# Swapping residues in a minibinder for bis(5'-nucleosyl)-tetraphosphatase

The target is bis(5'-nucleosyl)-tetraphosphatase (symmetrical) from Eubacteriales, or possibly one domain of it.

Target sequence: MDYIANRDSIVKELARQVKGEKFIHSLGVEETAVQLARRYGENEKKAGLAGLLHDYTKQKDNVLLAKKYRIPYLVEKTLHGHTAAAVLKEKGYITDEDVLSAIRWHTTGRENMTLLEKIIYLADYIEPNRDFDGVEKLRRLSFEDIDKAVLFGLQMSIGHILENKSLIDTDSVGAYNYYRKLLPKEDI

Starting minibinder: MSRAKKLVKNPELFKEKVEKLKKIIGEEDFNKILKALAELLNEPYDEKSKQLFAAYLVVMVEGFVPKAKTPEEYKDALYYRLRGR

Backbone model:
Amino acid sequence: MDYIANRDSIVKELARQVKGEKFIHSLGVEETAVQLARRYGENEKKAGLAGLLHDYTKQKDNVLLAKKYRIPYLVEKTLHGHTAAAVLKEKGYITDEDVLSAIRWHTTGRENMTLLEKIIYLADYIEPNRDFDGVEKLRRLSFEDIDKAVLFGLQMSIGHILENKSLIDTDSVGAYNYYRKLLPKEDI
Amino acid sequence: MSRAKKLVKNPELFKEKVEKLKKIIGEEDFNKILKALAELLNEPYDEKSKQLFAAYLVVMVEGFVPKAKTPEEYKDALYYRLRGR
Repeated sequence: MDYIANRDSIVKELARQVKGEKFIHSLGVEETAVQLARRYGENEKKAGLAGLLHDYTKQKDNVLLAKKYRIPYLVEKTLHGHTAAAVLKEKGYITDEDVLSAIRWHTTGRENMTLLEKIIYLADYIEPNRDFDGVEKLRRLSFEDIDKAVLFGLQMSIGHILENKSLIDTDSVGAYNYYRKLLPKEDI
Repeated sequence: MSRAKKLVKNPELFKEKVEKLKKIIGEEDFNKILKALAELLNEPYDEKSKQLFAAYLVVMVEGFVPKAKTPEEYKDALYYRLRGR
């Protein structure tokens, strides 16, 4: 699907699937992903499309969708990245595997992410409507050094999961350890 | 809590930012953009919802349109994001 030529209809479809503040969030992630893509030389159309649609199934029954698409999971909260990629592919809205992968992995990250995957992970975390302790530092790092930003974001995310005494998705652990090993300890 | 929701809870700052935006783009176009947002979201256009939509608009401008220099550039950028054009 041609993202630029069809954006109006894509936005209307998203508004049917994602309501309220989550829709505003999706618009914010789209724009932030394009800004990051511009900063790092990634394909802006891919970044915009992935950002706009990353939460497509956020407000759906993701346990049911996981069953339909045979998606194994431990953690329900991170499931919508995988189900959004599956649904968007099945509907033919996205056929580019790079874009689908960035949507799939945006909830947890993964080890050795592509540039597009890092961009969508960060855009979801720093879009203009987000407001949490550490967000301004993460915003600065995201535009300065994408790997440091990813590591900092993973560190905050895992820290929050531990504070809430929640299950940790093993993909997030893999992502954190990969970037922790890649970077000097004093850099964040 | 999102930046928009926190902004609504700070009435003095919220009012200041809304009036600044209205001066830039004009009150008539401000209201048209808010109504377009409500229609896109299929939500009622009552006083409580308008307040939150105005906060979303302020947040969008501060985050999305940092390089707009004219009222028309601000309006085009905001309308593009809502309509995809």

All structures and binding effects here are computed by a model, not measured.

## Variant 1

What happens when the starting binder takes the swaps A4→Q and F64→N?

Prediction: Predicted affinity falls sharply. In the starting design, the backbone of A4 in helix 1 hydrogen-bonds to target N129, while F64 in helix 4 lies against target L27, G28, E31 and P128. The model cannot place the variant reliably. A small, polar asparagine may be a poor cover for that partly nonpolar patch, though either swap could be responsible. The starting design remains the template, the best design so far and the basis for the next swaps.

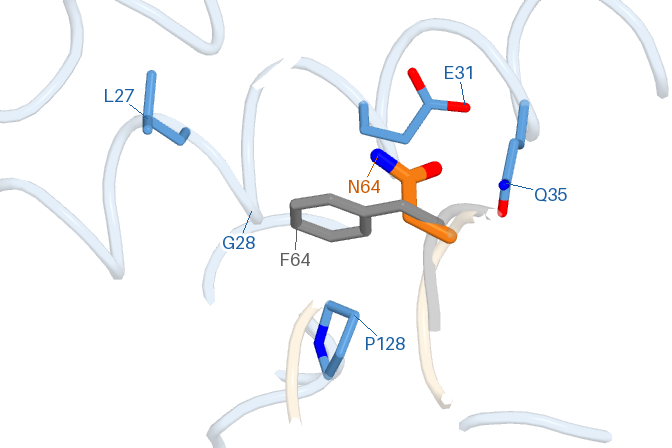
Binder swap F64→N, overlaid on the earlier pose near target L27, E31 and P128, with the old side chain gray, the new one orange and target residues blue. Here and below, any dashes link polar atoms that lie close in one sampled model; some don't hold up in repeat predictions, and the text doesn't count them.

## Variant 2

How does the binder respond to L40→H and G84→Q?

Prediction: The predicted effect is roughly neutral. Leucine 40 in helix 3 touches target K12, A15 and F23, of which histidine keeps only F23. Loop residue G84 only grazes target R7 and D8, and glutamine finds no lasting partner. Binder L41 picks up target G20 and I24, which may offset the losses. The template is unchanged.

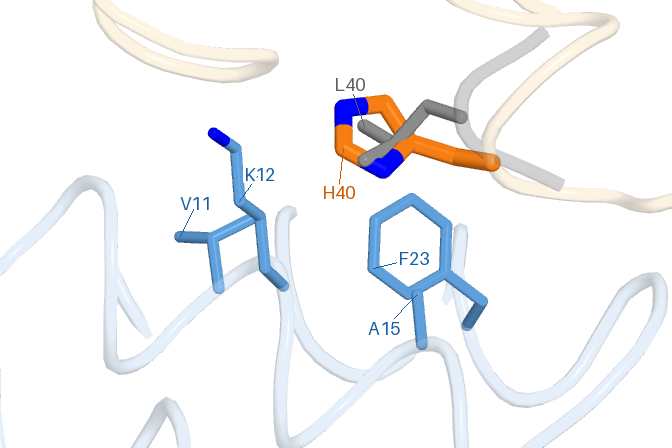
Binder swap L40→H beside target V11, K12, A15 and F23.

## Variant 3

What comes of pairing F64→L with R81→K in the binder?

Prediction: This variant is superior by the score. Leucine 64 retains only target E31 from the ring's former contacts. In helix 5, K81 preserves arginine's backbone hydrogen bond to target R7 and its salt bridge to target E31. It also forms a bridge to target E30, despite sitting near R7's positive charge. Elsewhere, the backbone of binder G63 gains a hydrogen bond to target Q35.

Pairing lysine with the adjacent glutamates plausibly helps, but neither swap is tested alone. Both enter the template.

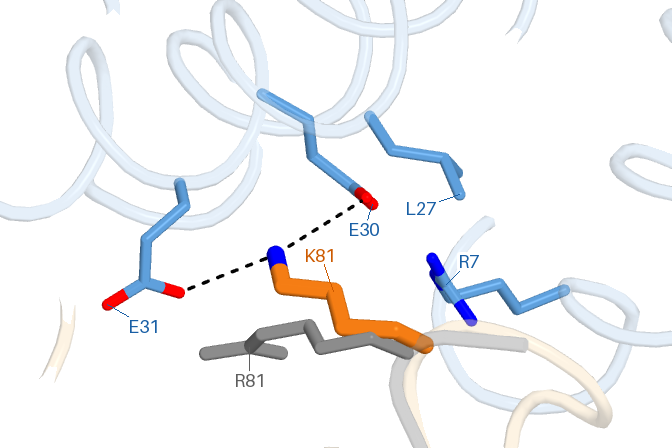
Binder swap R81→K with target R7, L27, E30 and E31.

## Variant 4

How do the binder swaps V59→L and R83→H fare?

Prediction: By the model, the variant is much less likely to bind. V59 in helix 4 rests on target P128 and N129, and loop residue R83 just brushes target R7 and D8. No dependable arrangement emerges after the swaps. The longer leucine might crowd the target's loop, but there are no new contacts to check that against. Neither swap is kept.

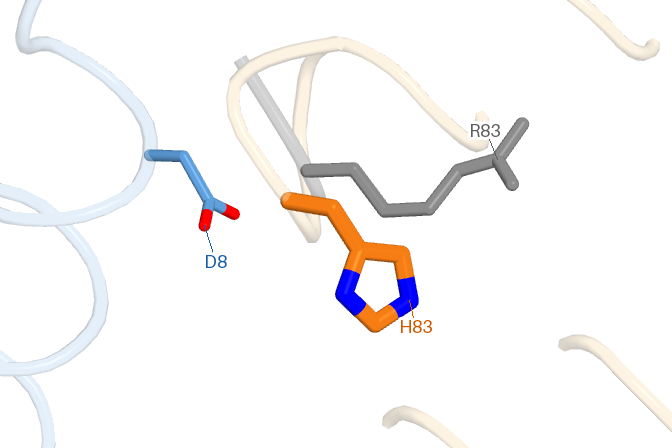
Binder swap R83→H near target D8.

## Variant 5

What if the binder carries R3→E and K81→R?

Prediction: The predicted effect is strongly negative. R3 in helix 1 lies against target N129, shares a backbone hydrogen bond with it, and forms a salt bridge to target E136, near target R139. K81 pairs with target E30 and E31. The variant's placement is uncertain.

Glutamate at position 3 could repel target E136, and restoring R81 may forfeit the bridge to target E30. The template stands.

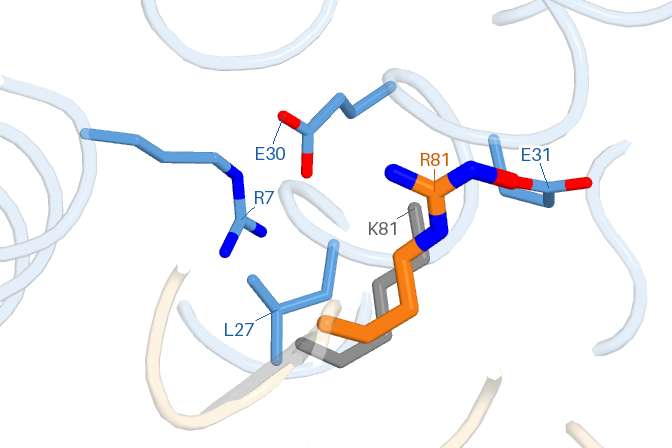
Binder swap K81→R among target R7, L27, E30 and E31.

## Variant 6

What do Y56→Q and L64→Y, both in the binder's helix 4, do?

Prediction: Modelled affinity falls. Y56 lies across target E21 and I24, whereas glutamine reaches only I24. Tyrosine 64 adds target P128 to leucine's contact with target E31, and binder L37 gains target F23. However, the hydrogen bond from binder G63 to target Q35 disappears. Losing that bond and the ring at position 56 may outweigh the added packing. Both swaps are dropped.

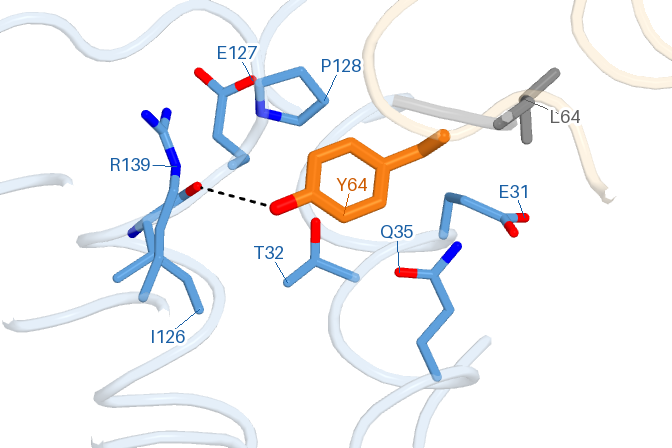
Binder swap L64→Y with nearby target residues including E31, Q35 and P128.

## Variant 7

Where do R3→Y and Y56→E leave the binder?

Prediction: It is far inferior by the score. The model finds no trustworthy docking, so only the old contacts offer clues. Tyrosine cannot reproduce R3's salt bridge to target E136. Glutamate 56 replaces a ring that rested on target E21 and I24 with a charge that E21 could repel. The template stays as it is.

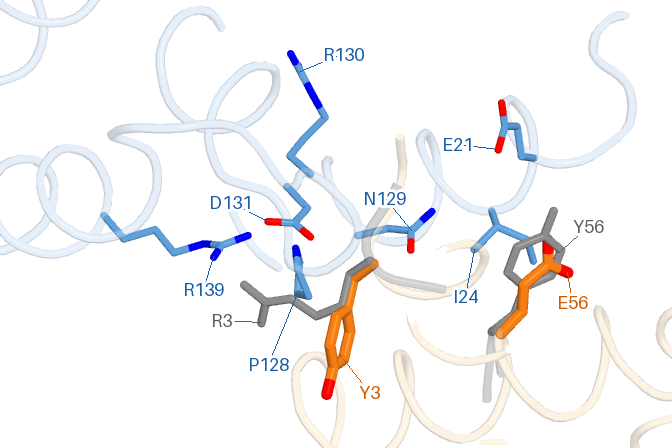
Binder swaps R3→Y and Y56→E with target residues including E21, I24, N129 and R139.

## Variant 8

What follows from Y56→F together with K67→H in the binder?

Prediction: The model rates this variant less likely to bind. Phenylalanine keeps tyrosine's packing on target E21 and I24. Loop residue K67 sits near the similarly charged target R38, and histidine makes no stable contact in its place. Binder L64 gains target G28, but binder L40 loses target V11 and binder G63 loses its bond to target Q35. These indirect losses may cost more than easing the repulsion returns. Neither swap goes forward.

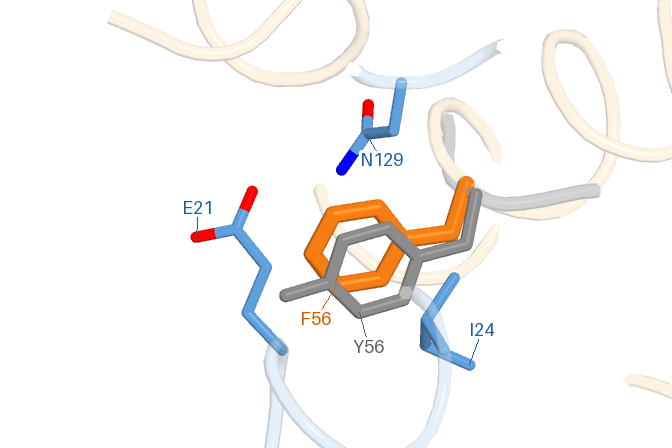
Binder swap Y56→F beside target E21, I24 and N129.

## Variant 9

And if the binder's Y56→F is combined with L41→A?

Prediction: Computed affinity falls steeply. L41 in helix 3 touches target F23, while alanine instead meets target G20 through packing and a backbone hydrogen bond. F56 holds target E21 and I24 and adds N129. Binder E43 and F53 gain target G20 and I24, respectively.

Against those gains, binder L40 loses target A15, and the bond from binder G63 to target Q35 is gone. Shrinking the hydrophobic side chain beside target F23 is a plausible cause of the decline. The template is retained.

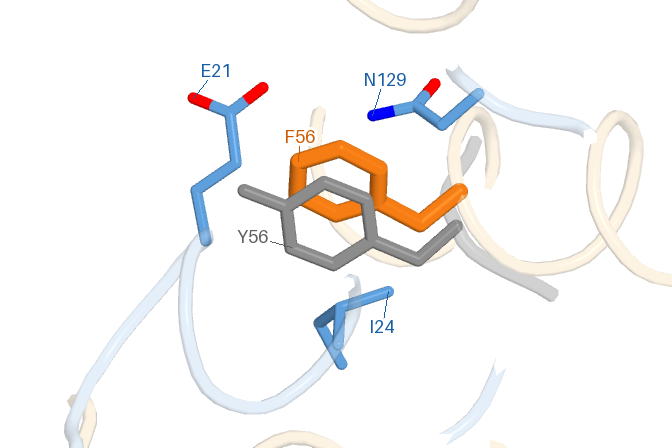
Target E21, I24 and N129 around binder swap Y56→F.

## Variant 10

What is the effect of the binder swaps V61→A and K67→Q?

Prediction: The predicted effect is positive. Position 61 in helix 4 has no persistent target contact as either residue. At position 67, a lysine facing the positive charge of target R38 gives way to a glutamine that hydrogen-bonds to R38 and lies against both it and target Q35. Replacing repulsion with a neutral hydrogen-bond partner is the likely benefit, although A61 could contribute indirectly. Both swaps join the template.

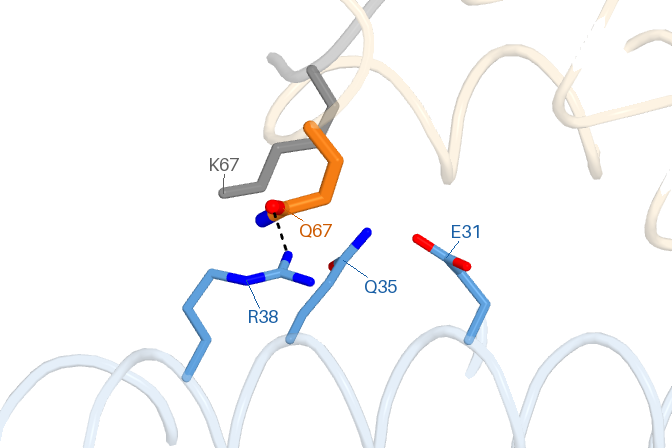
Binder swap K67→Q with target E31, Q35 and R38.

## Variant 11

How does this template take Y56→F and R83→K?

Prediction: By the score, the result is markedly inferior. F56 still rests on target E21 and I24. Where R83 only skimmed target D8, lysine presses against target D8 and K12, bringing positive charges together. The binder also loses L41's contact with target G20 and the hydrogen bonds from G63 to target Q35 and from Q67 to target R38.

Repulsion may contribute, as may the missing tyrosine hydroxyl, since each pairing of Y56→F has lost ground. Both swaps are set aside.

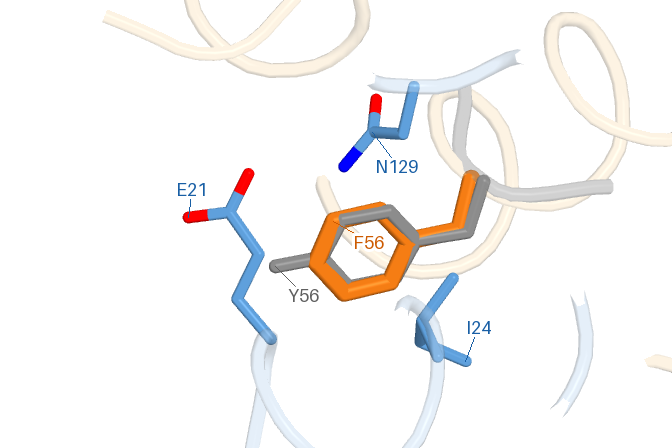
Binder swap Y56→F shown with target E21, I24 and N129.

## Variant 12

What does the model make of R3→A and L41→Y in the binder?

Prediction: It finds the variant far less likely to bind. In the current template, R3 touches target N129 and bonds to it backbone to backbone, while L41 sits on target G20 and F23. The variant has no reliable binding position. Alanine may offer too little surface, or tyrosine may be too bulky, and the two effects cannot be separated. The template carries on unchanged.

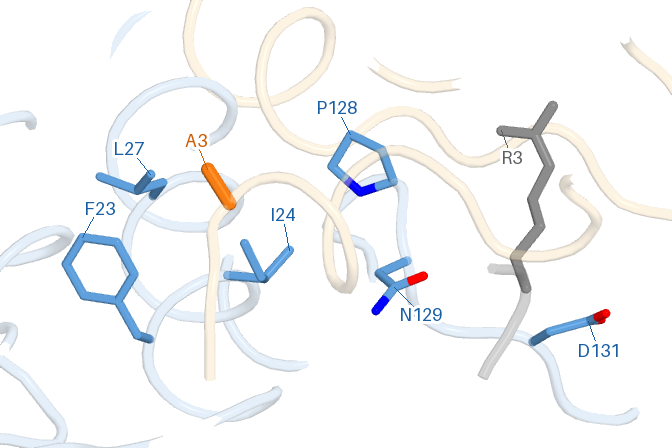
Binder swap R3→A, overlaid on the earlier pose, with target residues including P128, N129 and D131.

## Variant 13

How does a binder with R3→N and Q67→S compare?

Prediction: Predicted affinity falls a long way. Asparagine keeps R3's contacts with target N129, adds hydrogen bonds along target P128 to R130, and touches target D131. Serine, shorter than glutamine, loses hold of target Q35 and R38. That loss may dominate, or arginine may supply something its contacts do not show. Neither swap is adopted.

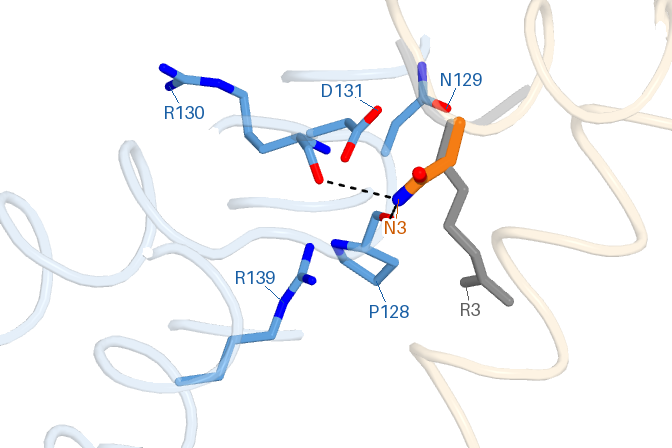
Binder swap R3→N beside target P128, N129, R130, D131 and R139.

## Variant 14

What changes with the binder swaps K6→N and G84→Y?

Prediction: The pair has a large negative predicted effect. K6 in helix 1 lies against target D131 and forms a salt bridge with it, whereas asparagine offers only a hydrogen bond. Tyrosine 84 makes no regular contact where glycine grazed target R7 and D8. Binder R3 gains a backbone hydrogen bond to target N129. The lost charge pair is a reasonable suspect, though replacing a flexible glycine could also matter. The template holds.

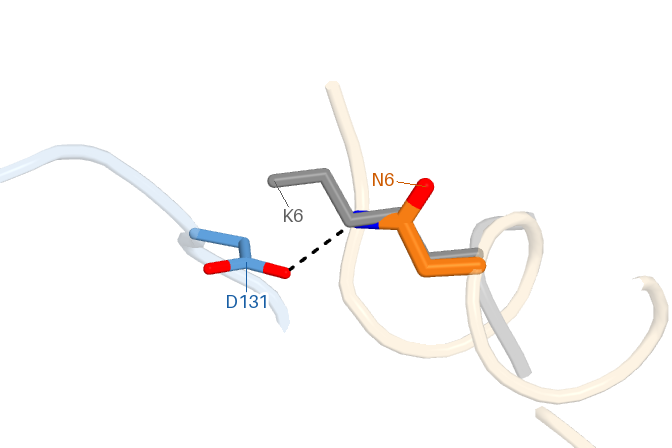
Binder swap K6→N next to target D131.

## Variant 15

What results from G63→M and Q67→K in the binder?

Prediction: The score ranks this variant inferior. Methionine in helix 4 reaches target E31 and P128 but lacks glycine's backbone bond to target Q35. Lysine 67 still touches target Q35, yet trades the hydrogen bond with target R38 for a meeting of like charges. Binder L41 also leaves target G20. The extra packing apparently does not repay these losses, and both swaps are discarded.

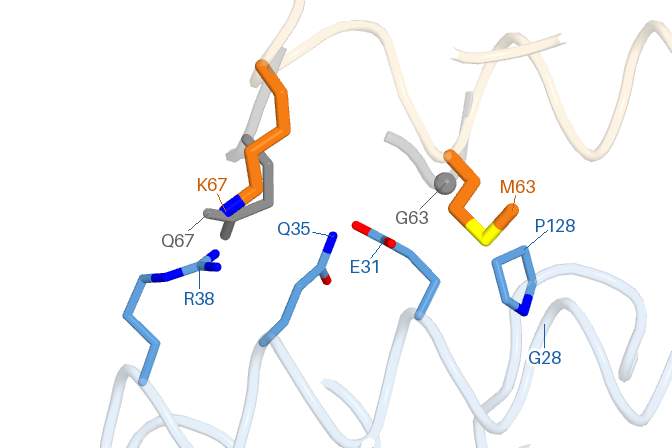
Binder swaps G63→M and Q67→K with target G28, E31, Q35, R38 and P128.

## Variant 16

What about N31→K and I33→L, both in the binder's helix 3?

Prediction: Predicted affinity rises. Neither position is in sustained contact with the target, before or after. Elsewhere, binder Y56 gains a hydrogen bond to target E21, and binder R83 gains a salt bridge to target D8. A small shift in the binder's own packing or charge might allow this, but the contacts do not reveal how. Both swaps pass into the template.

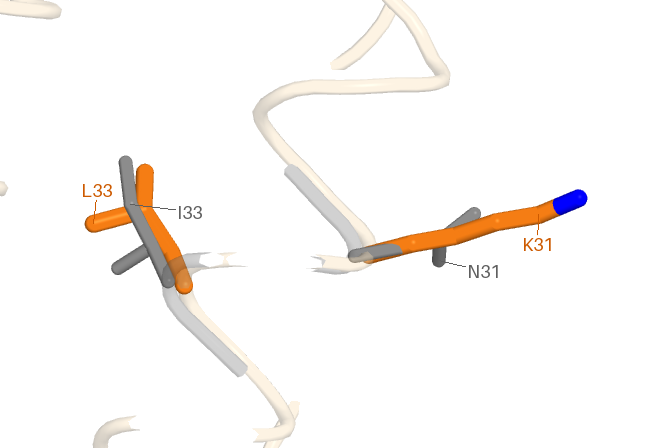
Binder swaps N31→K and I33→L, with no target residue near enough to draw.

## What does this target want from a binder?

The best design overall is variant 16, which is far superior to the start by the score. It carries N31→K, I33→L, V61→A, F64→L, K67→Q and R81→K, and the model is confident in its interface.

Final sequence: MSRAKKLVKNPELFKEKVEKLKKIIGEEDFKKLLKALAELLNEPYDEKSKQLFAAYLVVMAEGLVPQAKTPEEYKDALYYKLRGR

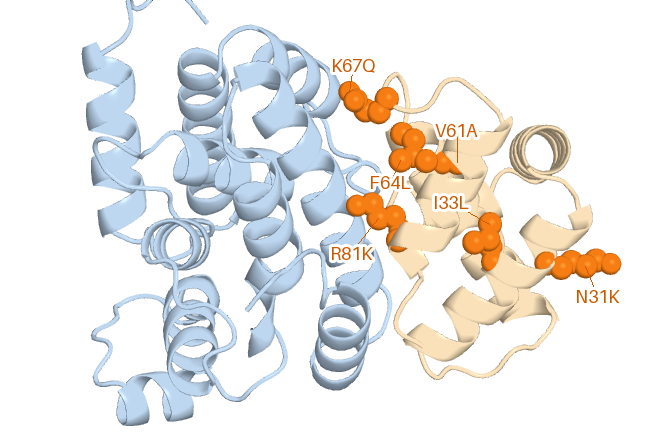
The whole final complex, with the target pale blue, the binder pale orange and side chains that differ from the start as orange spheres.

The predictions favor positive binder side chains opposite the target's acids: K5 at target E21, K6 at target D131, K81 at target E30 and E31, and R83 at target D8. Opposite target R38, they prefer a neutral glutamine at binder position 67, long enough to form a hydrogen bond.

The target's nonpolar patch of V11, F23 and I24 is covered by binder L37, L40 and L41, with position 40 tolerating histidine in one pairing. Binder Y56 suits the edge of this patch, resting on target I24 while hydrogen-bonding to target E21. Medium-sized aliphatic residues complete the packing, with binder V59 on target P128 and N129 and binder L64 on target E31. Backbone hydrogen bonds link binder R3 and A4 to target N129, binder G63 to target Q35, and binder Y80 and K81 to target R7.

The predictions argue against replacing binder R3 or Y56, making L41 much smaller or larger, removing the charge of K6, or putting lysine beside target K12 or R38. Every variant that loses the G63 backbone bond also ranks lower, even when it gains other contacts. Because all the swaps come in pairs, these preferences for single positions remain inferences.